# Substitutions in a nanobody directed at a bacterial nucleotidyltransferase domain protein

The target was a bacterial nucleotidyltransferase domain protein.

Target sequence: MAEQISERLIEELKEVVTEFLRDYDVKVILFGSRARKDHHTGSDIDIGLIPYSVLDQSIITLLREKVEQLNIPYKVEIIDFSKTSKSFQKEALKEAVIWKD

Starting nanobody, numbered sequentially along the chain: QVQLVESGGGLVQAGGSLRLSCAASGRTLIYYDMGWFRQAPGKERDIVAAIYGIDDDLYYADSVKGRFTISRDNAKNTVYLQMNSLKPEDTAVYYCNAEDVVTDYVPGSGSWGQGTQVTVSS

Structure prediction before any mutation:
Amino acid sequence: MAEQISERLIEELKEVVTEFLRDYDVKVILFGSRARKDHHTGSDIDIGLIPYSVLDQSIITLLREKVEQLNIPYKVEIIDFSKTSKSFQKEALKEAVIWKD
Amino acid sequence: QVQLVESGGGLVQAGGSLRLSCAASGRTLIYYDMGWFRQAPGKERDIVAAIYGIDDDLYYADSVKGRFTISRDNAKNTVYLQMNSLKPEDTAVYYCNAEDVVTDYVPGSGSWGQGTQVTVSS
Repeated sequence: MAEQISERLIEELKEVVTEFLRDYDVKVILFGSRARKDHHTGSDIDIGLIPYSVLDQSIITLLREKVEQLNIPYKVEIIDFSKTSKSFQKEALKEAVIWKD
Repeated sequence: QVQLVESGGGLVQAGGSLRLSCAASGRTLIYYDMGWFRQAPGKERDIVAAIYGIDDDLYYADSVKGRFTISRDNAKNTVYLQMNSLKPEDTAVYYCNAEDVVTDYVPGSGSWGQGTQVTVSS
């Protein structure tokens, strides 16, 4: 039951994020423990945004607000990859699941 | 998609130098592996040099080591190939290639430029 509910919430989150960003040249990935499938039920949900053109920070702020409205009972991290180190990016990409190409 | 345009080719005598440029538009090159390839008439397109987008690792074919240098200028969204001590055997059309490091590969799916001719006379 908890795993089935978690999968449904993750799919809803995926749909909201990918639809919100549909017109932006940004790839969206799931990474971290949920992408590796070594998470527990309460694990954070780590979402990566990989912008291929400039992505205004106000758009990311609005996305975070929309995600908060979903009332997901886990912490959802939305990470702008343009603001991360190369070593972080390399590790995250090894096991990432692509949500939006 | 990223669009790639090569420039800097031409006719040069053996021992001379050329600098090739590959200017990209449409997308930043940060998340791309970049390569220079060359194709002589009747031959297959061969890798010459590469720069890997995340790792900054460099690759050179044995035939060009010590003579060619690949580099990237992210501010200009451009990749370069500095070619020194040129030999007639370097005569070819030189192509720039970009492969997205995030997307699962489909072999042969990268973006290619139209090529620039390099001719080295003896």

All structures and changes in binding were computational predictions, not laboratory measurements.

## 1. R27M + T103W

Introducing R27M + T103W into the binder sharply lowered its predicted affinity, and no reliable binding pose remained. In CDR1, R27 had lain against target D25 and Y52 and formed a salt bridge with D25, which methionine cannot do. T103 in CDR3 had only grazed target K27, I98 and D101. Either the lost charge or the added bulk could have been responsible.

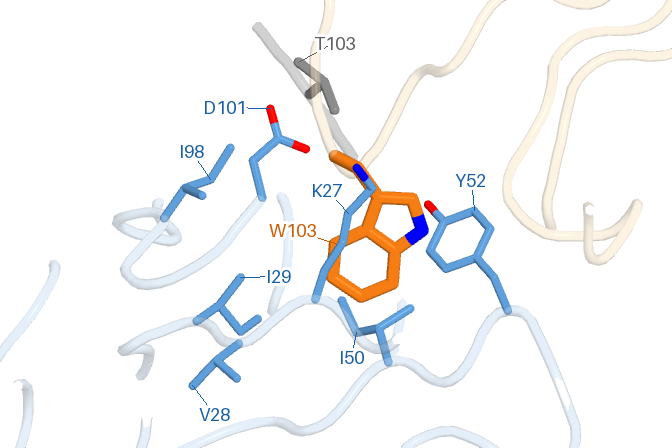
T103W overlaid on the earlier pose near target K27, I98 and D101, with the old side chain gray, the new one orange and target residues blue. Only one of the repeated predictions is pictured each time, with dashes for its possible hydrogen bonds; a bond that most other predictions lack is treated as absent in the text.

## 2. Y31L + Y32E

The binder bearing Y31L + Y32E was predicted to bind far worse than the starting design. Both CDR1 tyrosines had contacted target Y52, and Y31 had also reached target I50. The complex could no longer be modelled with confidence, possibly because this largely hydrophobic patch had lost two aromatic partners and gained a charged neighbor.

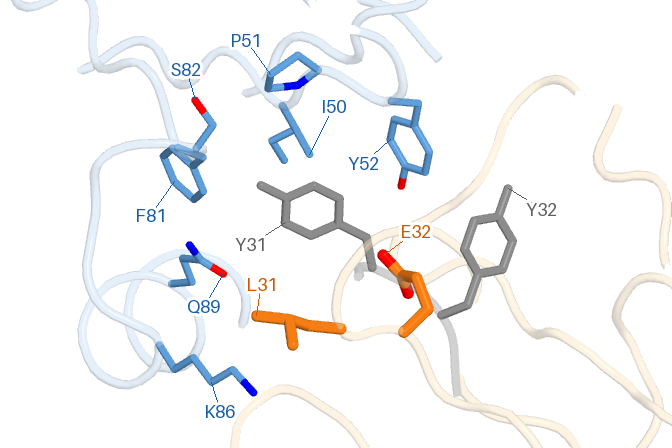
Y31L + Y32E overlaid on the earlier pose near target I50, P51 and Y52.

## 3. T28S + Y31E

Under T28S + Y31E, the computed affinity fell steeply and the pose became uncertain. Binder T28 had rested against target Y52, with a hydrogen bond joining their backbones. Serine could in principle keep that bond but lacks a methyl group, while glutamate at position 31 would bring a charge toward target I50. Their effects were not separated.

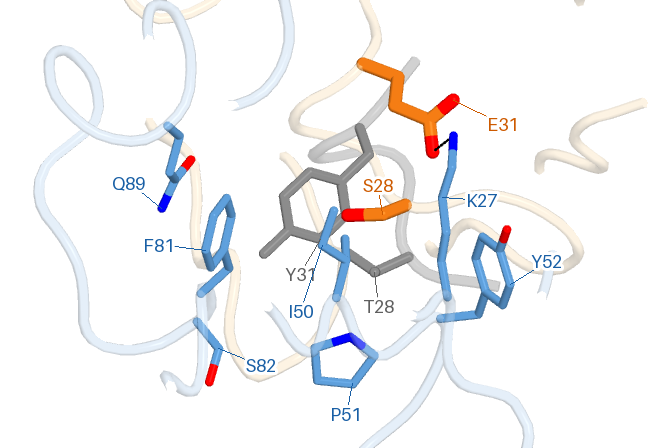
T28S + Y31E with target K27, I50, P51 and Y52.

## 4. Y31I + G53A

In terms of predicted binding, Y31I + G53A made the binder far inferior to the starting design, leaving no dependable pose. Isoleucine is hydrophobic but may not cover target I50 and Y52 as the tyrosine ring had. G53 in CDR2 had only brushed target K86, although an effect of alanine on the loop's shape could not be excluded.

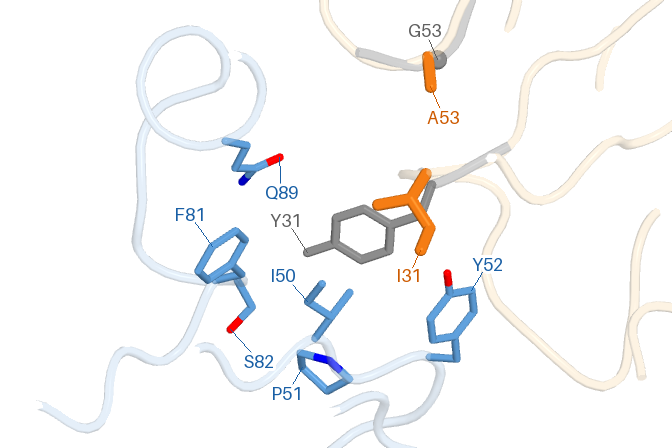
Y31I + G53A overlaid on the earlier pose near target I50, Y52 and Q89.

## 5. R27D + I54Y

With R27D + I54Y, the binder was expected to bind much less tightly and could not be placed reliably. Aspartate at position 27 would face target D25 with a like charge, where arginine had formed a salt bridge. In CDR2, I54 had fitted against target K90 and L93, and the larger tyrosine may have disturbed that fit.

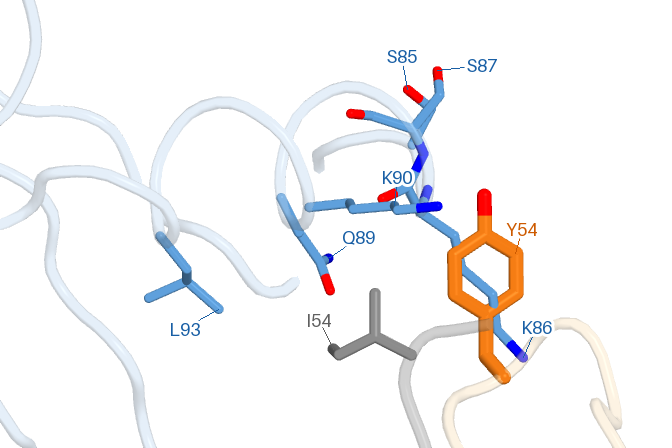
I54Y overlaid on the earlier pose near target K86, K90 and L93.

## 6. Y32R + I54V

Introducing Y32R + I54V greatly reduced the modelled affinity, and no convincing complex emerged. Arginine replaced a ring that had leaned on target Y52, and valine shortened the side chain that had met target K90 and L93. Poorer packing at either site was a plausible cause.

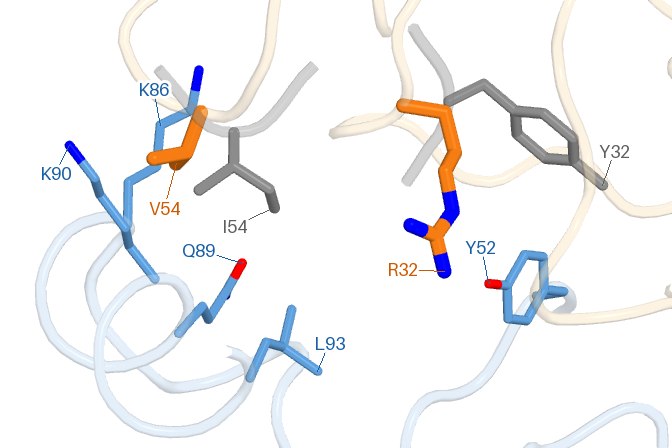
Y32R + I54V overlaid on the earlier pose near target Y52, K90 and L93.

## 7. R27L

The binder bearing R27L alone was predicted to hold the target far less well than the starting design, which remained the best so far. This single substitution was enough to leave the pose unresolved. Leucine cannot form a salt bridge with target D25, suggesting that this pairing outweighed any repulsion between the arginine and nearby target K27.

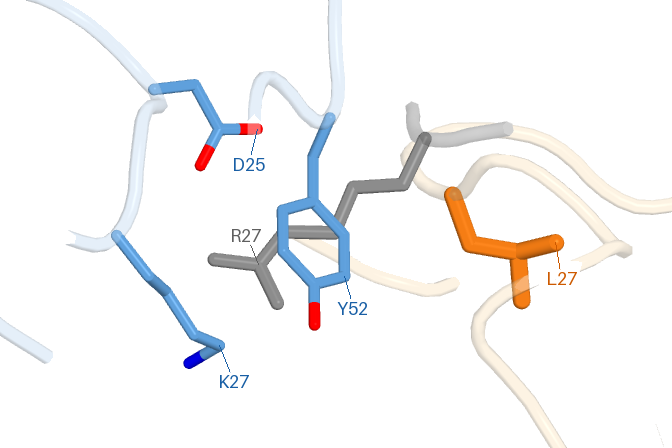
R27L overlaid on the earlier pose near target D25, K27 and Y52.

## 8. I54L + Y105R

Under I54L + Y105R, the predicted affinity rose, and both substitutions were carried forward. L54 contacted target K90 and L93 as isoleucine had, while position 105 in CDR3 made no stable contact before or after. Binder G53 gained a backbone hydrogen bond to target K86, and binder D55 stopped packing against target K90. A small adjustment of CDR2 may have helped, but neither substitution could be credited alone.

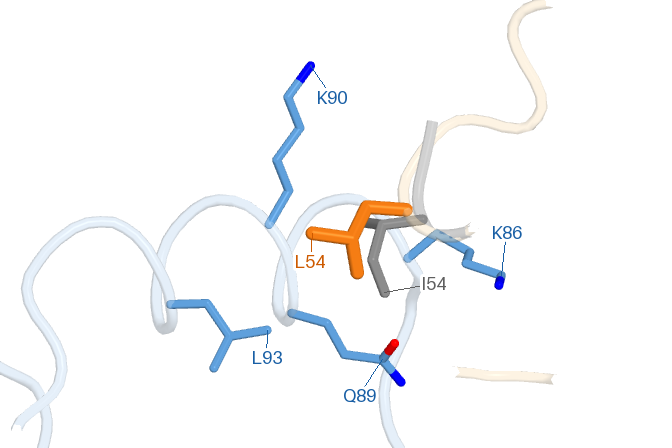
I54L with target K86, Q89, K90 and L93.

## 9. Y32L + T103W

For predicted binding, Y32L + T103W left the binder far behind the best design so far, without a trustworthy pose. Y32 had contacted target Y52, and T103 by then rested against target K27. Removal of the Y32 ring and tryptophan at position 103 had each accompanied an earlier large loss, but neither was tested alone.

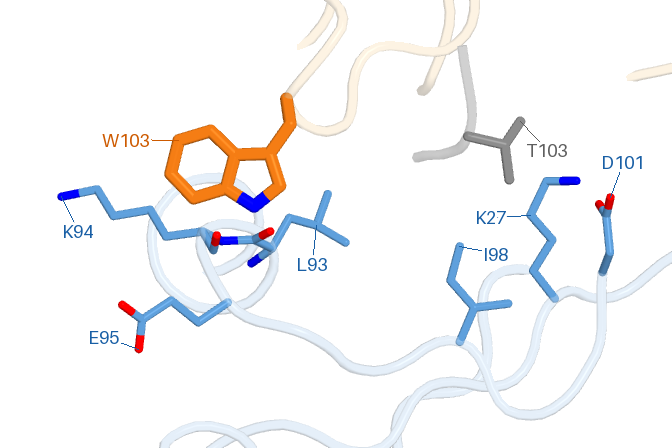
T103W overlaid on the earlier pose near target K27, I98 and D101.

## 10. T28K + Y31N

With T28K + Y31N, much weaker binding was expected, and the binder's placement was uncertain. Lysine put a long, charged side chain where threonine had fitted against target Y52. The small, polar asparagine probably offered target I50 and Y52 less surface than tyrosine had, so either change could have contributed.

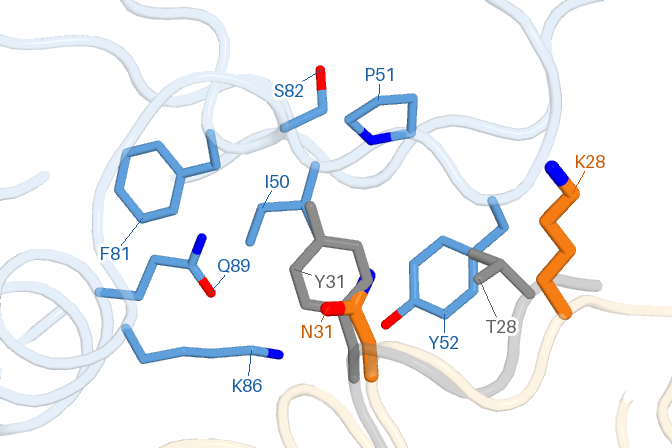
T28K + Y31N with target I50, P51 and Y52.

## 11. Y31W + G53W

Introducing Y31W + G53W raised the predicted affinity, giving a new best design so far. W31 kept the contacts with target I50 and Y52, extended to P51, F81, S82 and Q89, and formed a hydrogen bond to the P51 backbone. The broad indole ring and its NH donor appeared to suit this patch.

Binder W53 kept the backbone hydrogen bond to target K86, lay against K86, Q89, K90 and L93, and hydrogen-bonded to Q89. Binder L54 exchanged target L93 for K86, binder D55 lost its salt bridge to target K90, and framework R72 no longer sat near the like charge of target K86. Both tryptophans were carried forward, their separate contributions unknown.

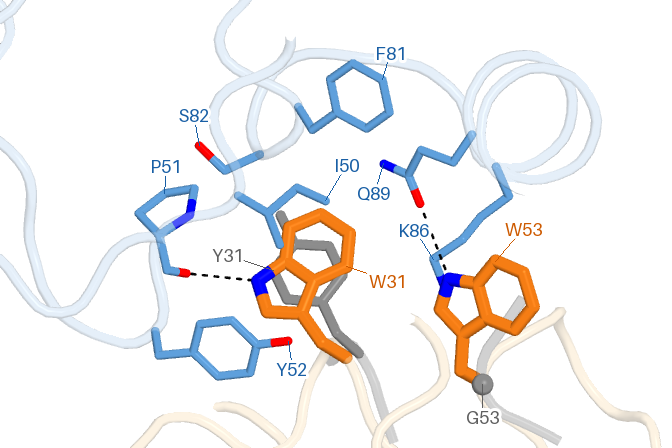
Y31W + G53W with target I50, P51, Y52, F81, S82, K86 and Q89.

## 12. L58T

The binder bearing L58T was predicted to bind about as well as the best design so far, and the substitution was not kept. Neither side chain at this CDR2 position made a lasting contact with the target, which probably explained the tolerance.

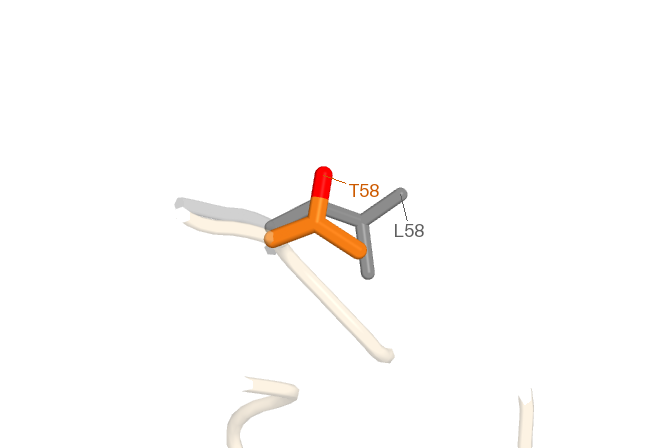
L58T, with no target residue close enough to be drawn.

## 13. R27N + T28S

Under R27N + T28S, the computed affinity declined. N27 only grazed target D25 and Y52, without the salt bridge, and S28 lost the backbone hydrogen bond and close packing with Y52. Binder Y32, W53 and L54 also lost their packing against target Y52, L93 and K90, respectively. A new salt bridge from binder D57 to target K86 apparently did not compensate for this loosening.

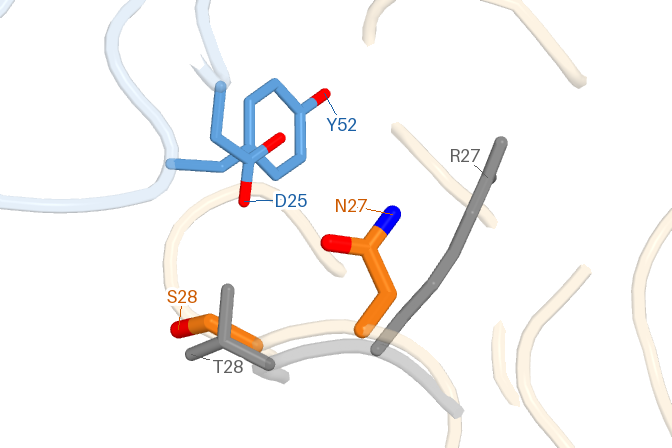
R27N + T28S near target D25 and Y52, with the old binder overlaid on the new pose.

## 14. V101M + V102Q

In terms of modelled binding, V101M + V102Q made the binder inferior to the best design so far. In CDR3, V102 had nestled among target K27, I50, L93 and I98, whereas the polar Q102 made no stable contact. M101 reached target I50, where valine had only brushed target L93. Binder D55 and D56 gained salt bridges to target K90 and K86, but binder W53 stopped packing against those lysines. Lost hydrophobic contact at position 102 was a likely contributor.

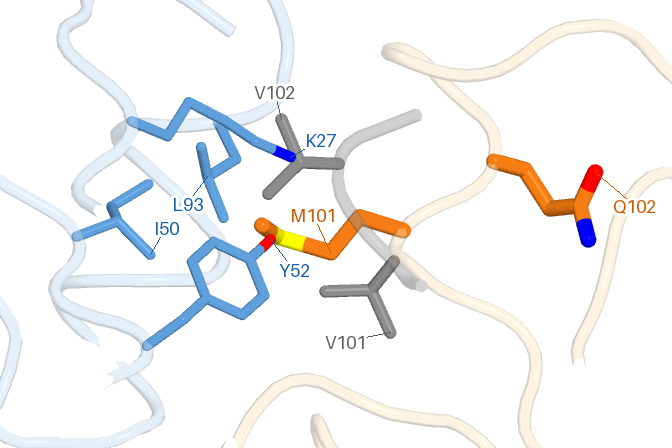
V101M + V102Q near target K27, I50, Y52 and L93, with the old binder overlaid on the new pose.

## 15. W53D

With W53D, the binder was expected to bind more tightly, and the substitution was carried forward. Aspartate gave up the tryptophan's packing and hydrogen bonds along the target helix for a salt bridge with target K86. Binder D55 regained its salt bridge to target K90, while binder L54 lost contact with K86. Complementing these lysines therefore seemed to be worth more here than covering a larger surface.

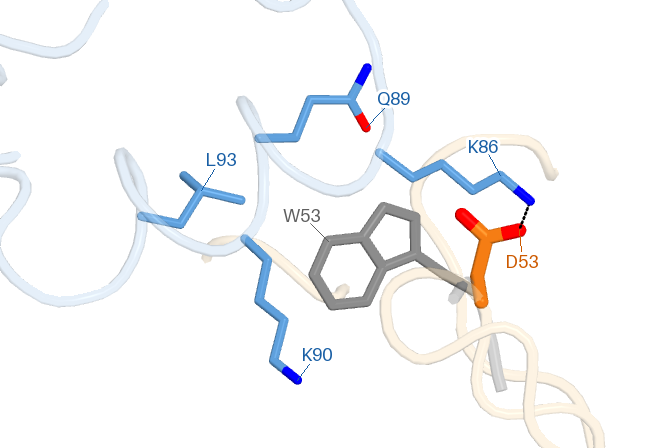
W53D with target K86, Q89, K90 and L93.

## 16. R27L + D53W

Introducing R27L + D53W lowered the predicted affinity by a large margin. L27 still lay against target D25 and Y52, and W53 contacted target K90 and L93 with a backbone hydrogen bond to K86. However, the salt bridges from binder positions 27, 53 and 55 were all gone. Each substitution was unfavorable in the single comparisons of designs 7 and 15, suggesting that packing did not replace charge pairing.

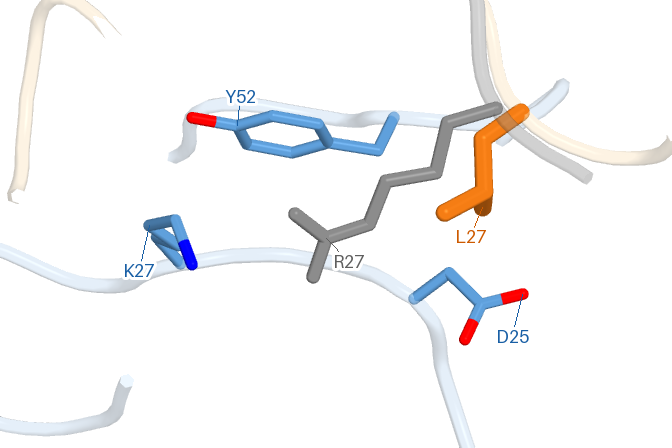
R27L with target D25, K27 and Y52.

## 17. R27L + L54W

The binder bearing R27L + L54W was predicted to bind far worse than the best design so far. L27 had no lasting target contact, and binder T28 lost its backbone hydrogen bond with target Y52. Whereas L54 had contacted only target K90, W54 spanned K86, Q89, K90 and L93 and hydrogen-bonded to K86 and Q89. Losing R27 could have accounted for the drop, leaving the tryptophan's own effect unknown.

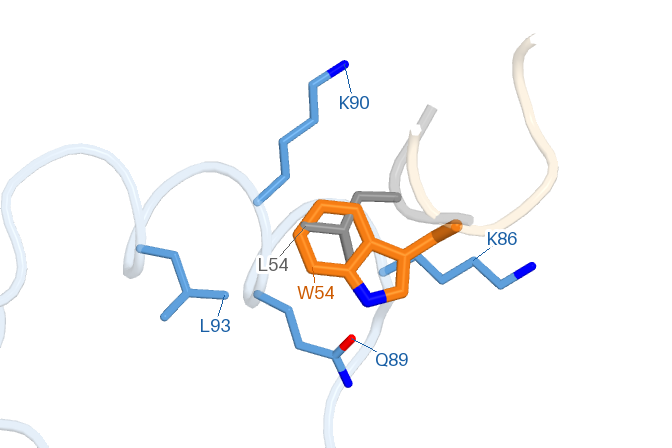
L54W with target K86, Q89, K90 and L93.

## 18. W31F + V102L

Under W31F + V102L, the modelled affinity decreased. F31 kept most of the tryptophan's contacts but lost target Q89 and, lacking a side-chain donor, the hydrogen bond to target P51. L102 kept target K27 but exchanged I50 and L93 for I29 and I98. Binder I30 gained a backbone hydrogen bond to target K86, and binder D53 packed against that lysine, apparently without offsetting the losses. Either substitution could have been responsible.

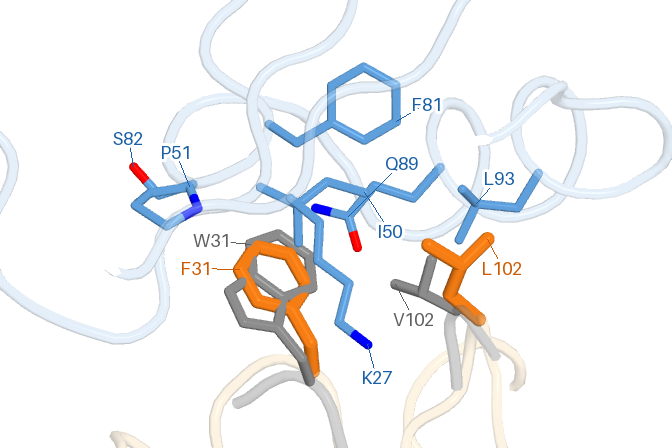
W31F + V102L with target K27, I50, P51, Q89 and L93.

## The best design and the target's preferences

Design 15 was the best overall. It carried Y31W + G53D + I54L + Y105R relative to the starting nanobody and was predicted to bind far better, with a confidently modelled interface.

Final sequence: QVQLVESGGGLVQAGGSLRLSCAASGRTLIWYDMGWFRQAPGKERDIVAAIYDLDDDLYYADSVKGRFTISRDNAKNTVYLQMNSLKPEDTAVYYCNAEDVVTDRVPGSGSWGQGTQVTVSS

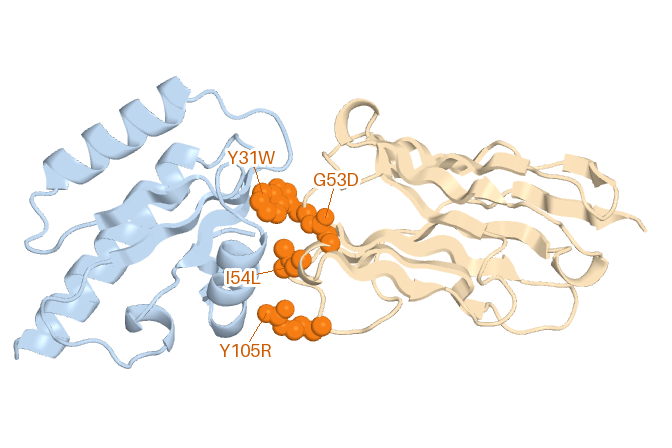
The whole final complex, with the target pale blue, the binder pale orange and side chains that differ from the start as orange spheres.

The predictions favored a CDR1 gathered around target Y52. Binder R27 paired with target D25, binder T28 and Y32 held Y52, and tryptophan at position 31 supplied both a broad ring and a hydrogen bond to target P51. Every design that replaced R27 or put a nonaromatic residue at position 31 or 32 fared worse, although only R27 was tested alone.

In CDR2, the predictions favored acidic side chains facing the target helix: D53 and D56 paired with target K86, and D55 with target K90, against which binder L54 also packed. Aspartate was preferred to tryptophan at position 53 despite touching less of the target.

In CDR3, the favored design kept D100, which formed a salt bridge with target K27 and a hydrogen bond with target Y52. It also kept the compact, hydrophobic V102 against target K27, I50 and L93, and the small T103 against K27. Glutamine or leucine at position 102 and tryptophan at 103 appeared only in unfavorable pairs, while binder positions 58 and 105 made no stable contact. Above all, the predictions argued against trading the salt bridges at binder positions 27 and 53 for hydrophobic packing.